Side-chain changes in a nanobody against an Odoribacteraceae protein

Our target is a carbohydrate-binding domain-containing protein from Odoribacteraceae, or possibly one domain of it: MDTIDIVKFPPYASNETLQALSYHLDRECNRITLKEINWPDRYPYRPATYFRMAYNEQYIFLKFDVYENEFRATEIRDCGHVWEDSCVELFLQLQDGDGYYNIEINAIGTILCAYGTGRKTRSLMPTEISTTILRDSTIKFNNENQNEAFYQWSLIIKFPHSAFFKHNFTPTSGSTIKGNIHKCGNKLPHPHFVTWHPILTEKPDFHRPEFFGTFIFK

Our starting binder is a nanobody of 122 residues: EVQLVESGGGLVQPGGSLTLSCAASGSISSFHIMAWYRQAPGKKRELVAGIFIVGTKLYMDSVKGRFTISRDNAKNSVYLQMNSLRAEDTAVYYCAANPKDATLREESFDYWGQGTLVTVSS

A model of the two together, with the target as the first chain:
């Protein structure tokens, strides 16, 4: 529960289309459910959010699946305010005592990524690097009047190791990193802050590396 | 002022295919989302498919896998490929555009075509 296994994919996964990669991730990776509602009194809404992660010698492979009643996707340029939209996040600290990356992606694939030690001291990923991140988004909606989710969307991401622009990142089998996974949408009609690992703060704050969980490269 | 003109509707048997086209009188490269809506007799108009400026596509669940939206910026056109058509797909199909944001509510679309009729019947 406190640990996510990052499955190793063969070298050919580097050349898979994003559609083929989506199937590959579904077949080979555990589906992680974001279950933590850390601030339930003010923010009780929990869109169903699922996560899969793998790696190989060149890429981190990610899939998010989201089911929610409301949808917003206004940011079209990378480094925009994607957290205001229907948004998923992966925060990763590659070394203990180091800064961390915040990788934030809205439902149409716009990415904000930065590195720093806290919310205010961040270095933004340069645009020439963010364009190396391969991404695809699909969105379905359902007009049923019952209690089912109205929107279903999926993000598939090939995140090259070189996109960790403050590190020479080379994951090896058996090594670990720290991180967390989030779902938010600050300008949706029902703002929410759902996480994989618990965050024990009074108000919503994702920038808390002391609450990160463990990821293991297998 | 941008005008949207649909074409490609017609009569088709169940299981058949049609391609709808939406030609714009100006550039579509700045529109956040372009979409196809449909309205069957006696029913409210409903969103069928959309394509965002960044290339992301969305579909009504009942048409996913049967319908494909695409666009060609050089021709200022958006297309809806409809395969495996069913009687319930019978409707007037409308092209619409939202230039400001990706809000999916019908009232947020500023530009609308006049519609093209699709009839799926034996």

Numbering runs sequentially along each chain, with no antibody scheme. At the site, the target offers a strand bearing S137, I139, K140 and F141, another bearing Y151, and loops that include F71, R72, A73, T74, I76 and I108. The binder's CDR2 and adjoining framework pair with that first strand, while side chains from all three CDRs meet the loops.

Every structure and every effect on binding here is a computational prediction, not a measurement. Each trial makes one mutation in the best design so far, which we call the working design, and is compared with it.

We begin with L58A, in CDR2, and scoring suggests much better binding. The binder's leucine rests against I139 and F141 of the target, and alanine still reaches both, although binder D101 loses contact with target T74. A plausible reading is that a methyl group is enough here and lets the paired strands settle with less crowding. L58A joins the working design.

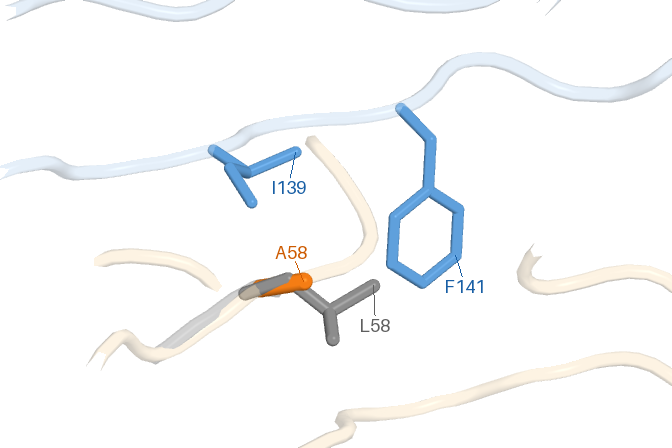
Binder mutation L58A beside target I139 and F141, with the old side chain gray, the new one orange and the target residues blue. These views use one predicted model apiece and draw its polar contacts as dashes; a bond that most other predictions lack is treated as absent in the text.

Next is mutant A102R, in CDR3; predicted binding is sharply diminished. Alanine only grazes the target loop from F71 to T74, and arginine merely brushes A73 and T74. It gains no salt bridge, so its length and charge are probably a burden here. We keep alanine.

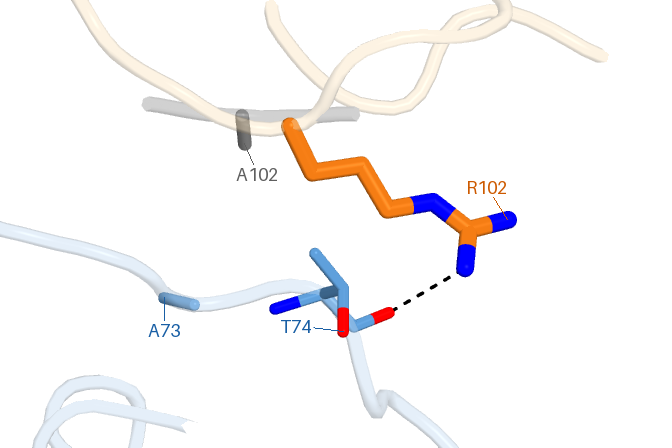
Binder mutation A102R with target A73 and T74.

For the binder carrying Y59W, the computed association is on par with the working design. Either residue makes backbone hydrogen bonds with target I139 and F141. Tryptophan adds contact with target T138 and K140 to no evident benefit, which suggests that the backbone does the main work. Tyrosine stays.

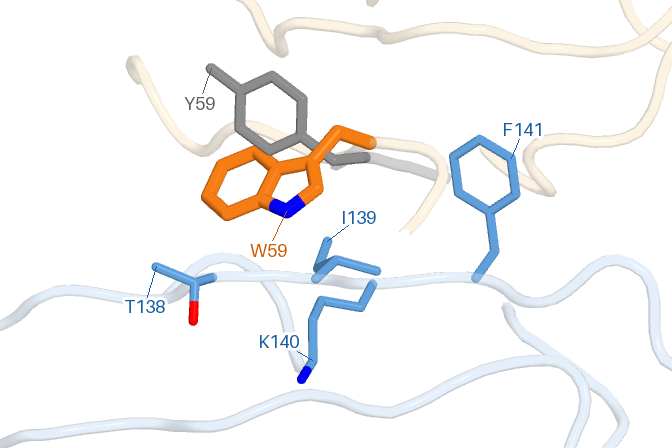
Binder mutation Y59W with target T138, I139, K140 and F141.

In the model, A102L renders the binder far less sticky toward the target. Leucine turns alanine's glancing contacts with target A73 and T74 into firmer packing, so more contact need not mean a better interface. As with arginine, added bulk may keep the two loops from lying comfortably together. We set it aside.

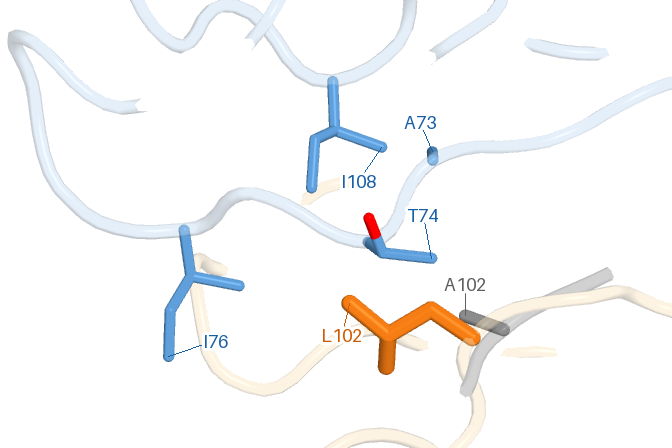
Binder mutation A102L with target A73, T74, I76 and I108.

Scoring K57F, in CDR2, suggests much poorer binding. The backbone hydrogen bond from this position to target I139 survives, and binder A102 even moves into closer contact with target A73. These contacts do not explain the loss, and lysine remains.

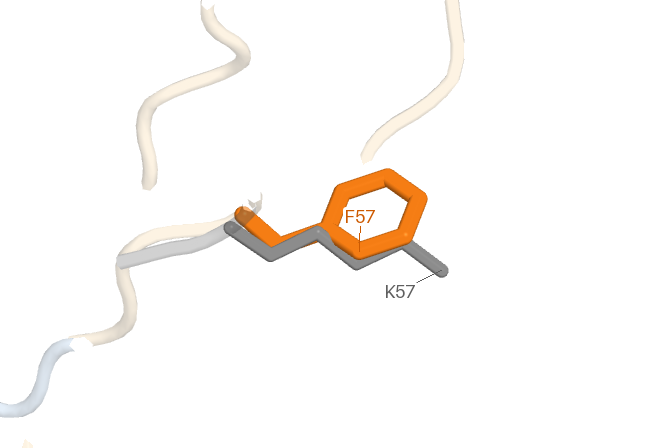
Binder mutation K57F, with no target residue close enough to be drawn.

Now take mutant T56Y; its predicted binding is greatly diminished. Threonine hydrogen-bonds to the backbone of target I108 and nestles among I108, S137 and I139. The tyrosine cannot be placed reliably, so we can only suspect that its ring is too large for this niche. We keep threonine.

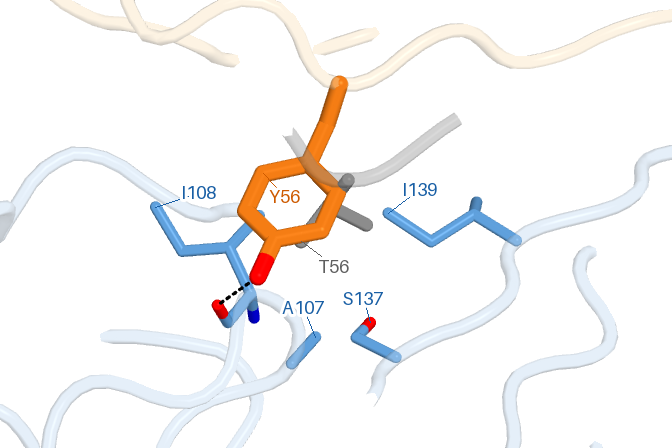
Binder mutation T56Y with target A107, I108, S137 and I139.

With I53L, the modelled association is disfavored relative to the working design. The binder's isoleucine lies against target I76, whereas leucine hardly reaches it. The two are equal in size and similarly hydrophobic, so the position of the branch seems to matter. The mutation is dropped.

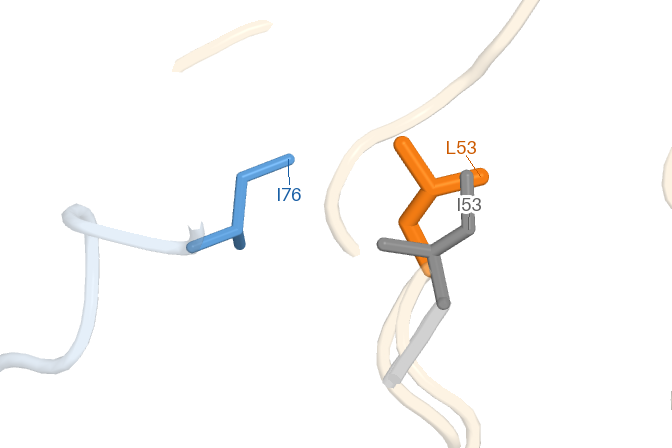
Binder mutation I53L with target I76.

L104V, in CDR3, is predicted to make the binder much less sticky. Valine still meets target F71 and Y151, as leucine does, but binder H32 loses contact with target I76, and binder K57 loses its backbone bond to target I139. Perhaps the shorter side chain reaches those aromatic rings only by shifting the binder. Leucine stays.

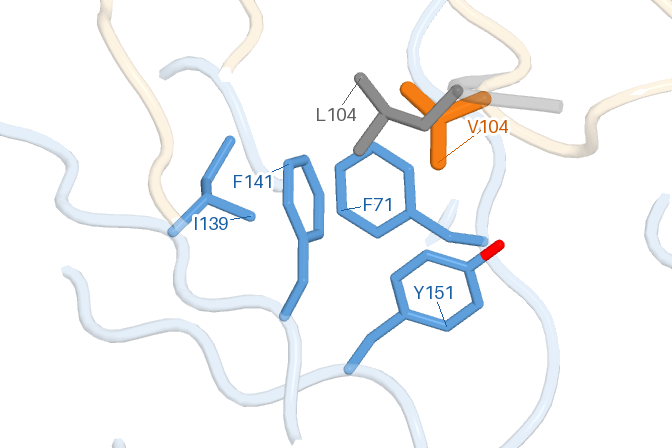
Binder mutation L104V with target F71, I139, F141 and Y151.

For T56N, the calculation points to far poorer binding. Asparagine keeps threonine's hydrogen bond and packing with target I108, trades packing for a hydrogen bond at S137, and gives up I139. Elsewhere, binder H32, V54 and K57 lose their respective contacts with target I76, I108 and I139. Taken with the tyrosine result, this suggests that threonine's compact, branched shape matters more than an extra polar bond. We retain it.

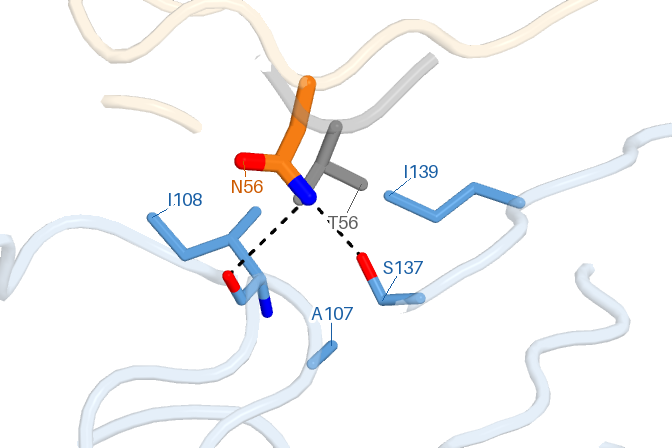
Binder mutation T56N with target A107, I108, S137 and I139.

In mutant K57T, computed binding is diminished. Lysine's backbone bond to target I139 gives way to a faint contact, while binder A102 settles against target T74. Since phenylalanine keeps that bond and also fares poorly, the bond alone cannot explain the preference for lysine. The working design is unchanged.

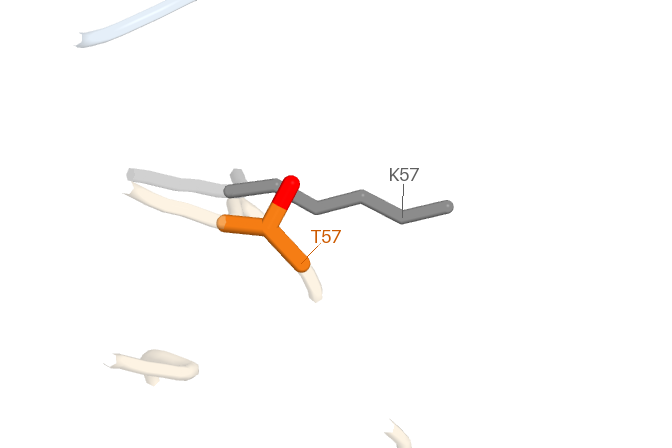
Binder mutation K57T, with no target residue near enough to appear.

For the binder carrying A102G, the predicted association is favored over the working design. Where alanine skims the target loop, glycine uses its backbone to hydrogen-bond with the backbone of A73 and with T74. Binder E46 also gains contact with target N143, although binder H32 parts from target I76, T56 from target S137, and K57 loses its bond to target I139. Flexible and without a side chain, glycine probably lets the main chain approach closely, which also fits the arginine and leucine results. We carry A102G forward alongside L58A.

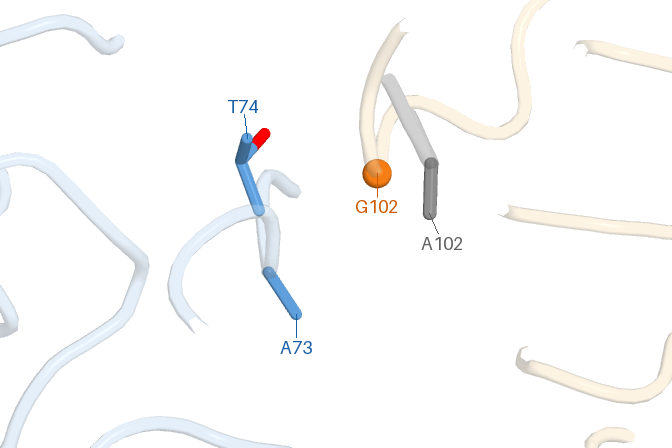
Binder mutation A102G with target A73 and T74.

H32Y, in CDR1, leaves the modelled binder about as sticky as before. In the working design, histidine now touches target T74 and hydrogen-bonds to its backbone. Tyrosine keeps the contact without the bond, so that bond appears dispensable. We stay with histidine.

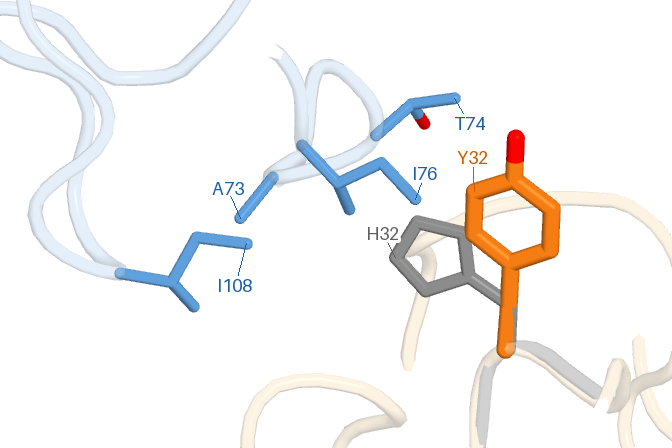
Binder mutation H32Y with target A73, T74, I76 and I108.

Scoring T103I, in CDR3, suggests essentially unchanged binding. Threonine leans on target R72, while isoleucine only brushes F71 and R72. This side chain seems to contribute little, and we do not adopt the mutation.

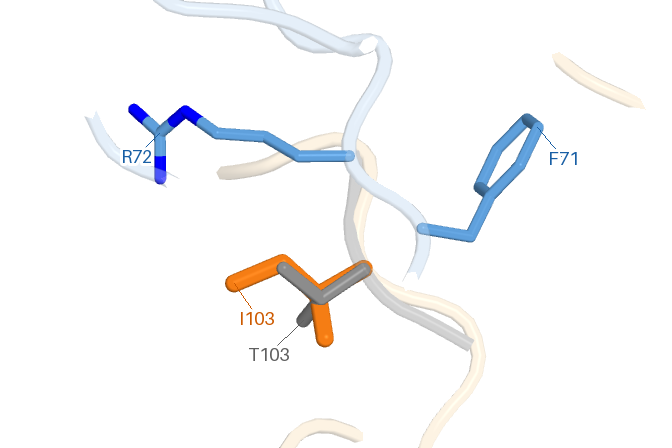
Binder mutation T103I with target F71 and R72.

Then comes mutant V54T, in CDR2; predicted binding is roughly preserved. Valine touches target I76 and I108. Threonine retains only I76, while binder T56 regains contact with target S137. The similar branched shape may be why a hydroxyl is tolerated here. Valine stays.

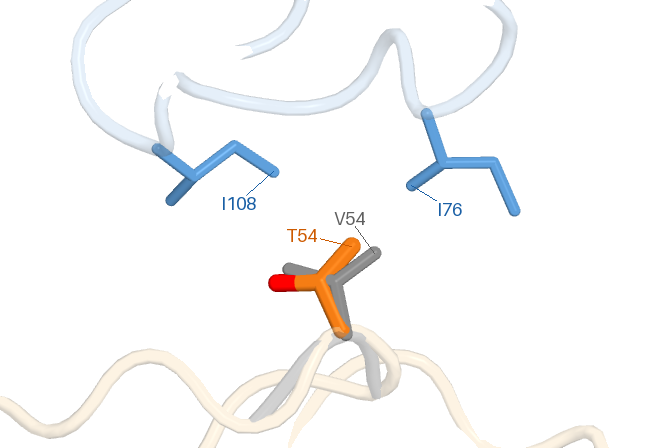
Binder mutation V54T with target I76 and I108.

With A58L, which restores the starting leucine, the computed association is disfavored relative to the working design. Both residues contact target I139 and F141, and with leucine binder T56 again touches target S137. The contacts alone give no reason for the loss, but the result agrees with the idea of crowding, now with glycine at binder position 102. We keep alanine.

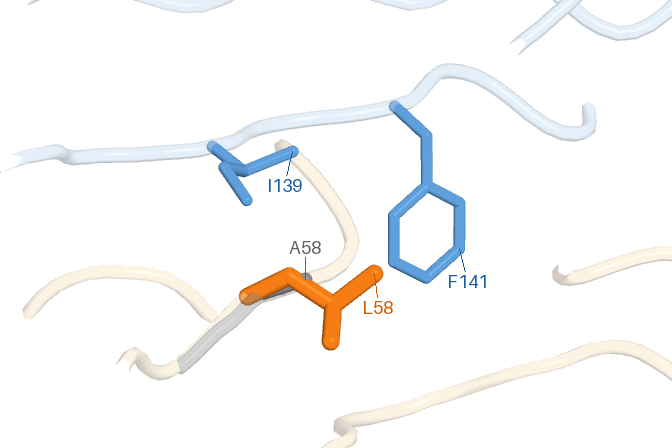
Binder mutation A58L with target I139 and F141.

The best design overall is therefore L58A/A102G, with a confidently modelled interface and far better predicted binding than the start. Its sequence is: EVQLVESGGGLVQPGGSLTLSCAASGSISSFHIMAWYRQAPGKKRELVAGIFIVGTKAYMDSVKGRFTISRDNAKNSVYLQMNSLRAEDTAVYYCAANPKDGTLREESFDYWGQGTLVTVSS

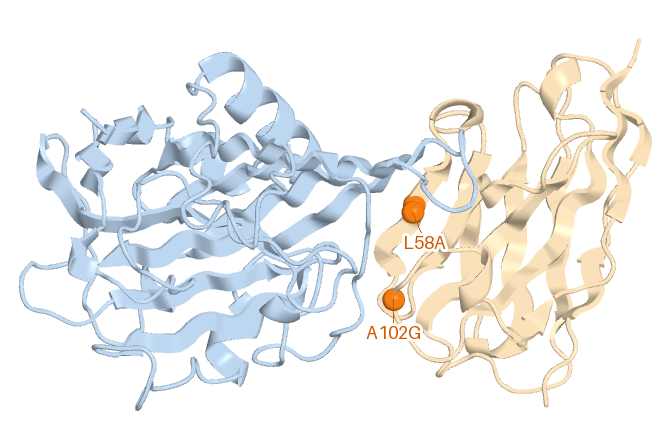
The final complex, with the target pale blue, the binder pale orange and the L58A/A102G positions shown as orange spheres.

So what does this target want? The predictions favor close backbone contact in two places. Binder Y59 and D61 pair with the target strand at I139 and F141, with a small alanine preferred at binder position 58. Against the target loop at A73 and T74, they favor glycine at binder position 102.

Around those hydrogen bonds, they favor well-fitted, largely hydrophobic side chains on the binder: isoleucine at 53 against target I76, compact threonine at 56 against target I108 and I139, and leucine at 104 against target F71 and Y151. Binder F52, L47 and M60 also cover hydrophobic target residues, though no trial tests them. Lysine is preferred at binder position 57 for unclear reasons, while positions 32, 54, 59 and 103 each tolerate the one alternative tried.

What the predictions discourage in the binder is bulk at 58 or 102, a larger residue at 56, phenylalanine or threonine at 57, and even the seemingly mild swaps to leucine at 53 or valine at 104.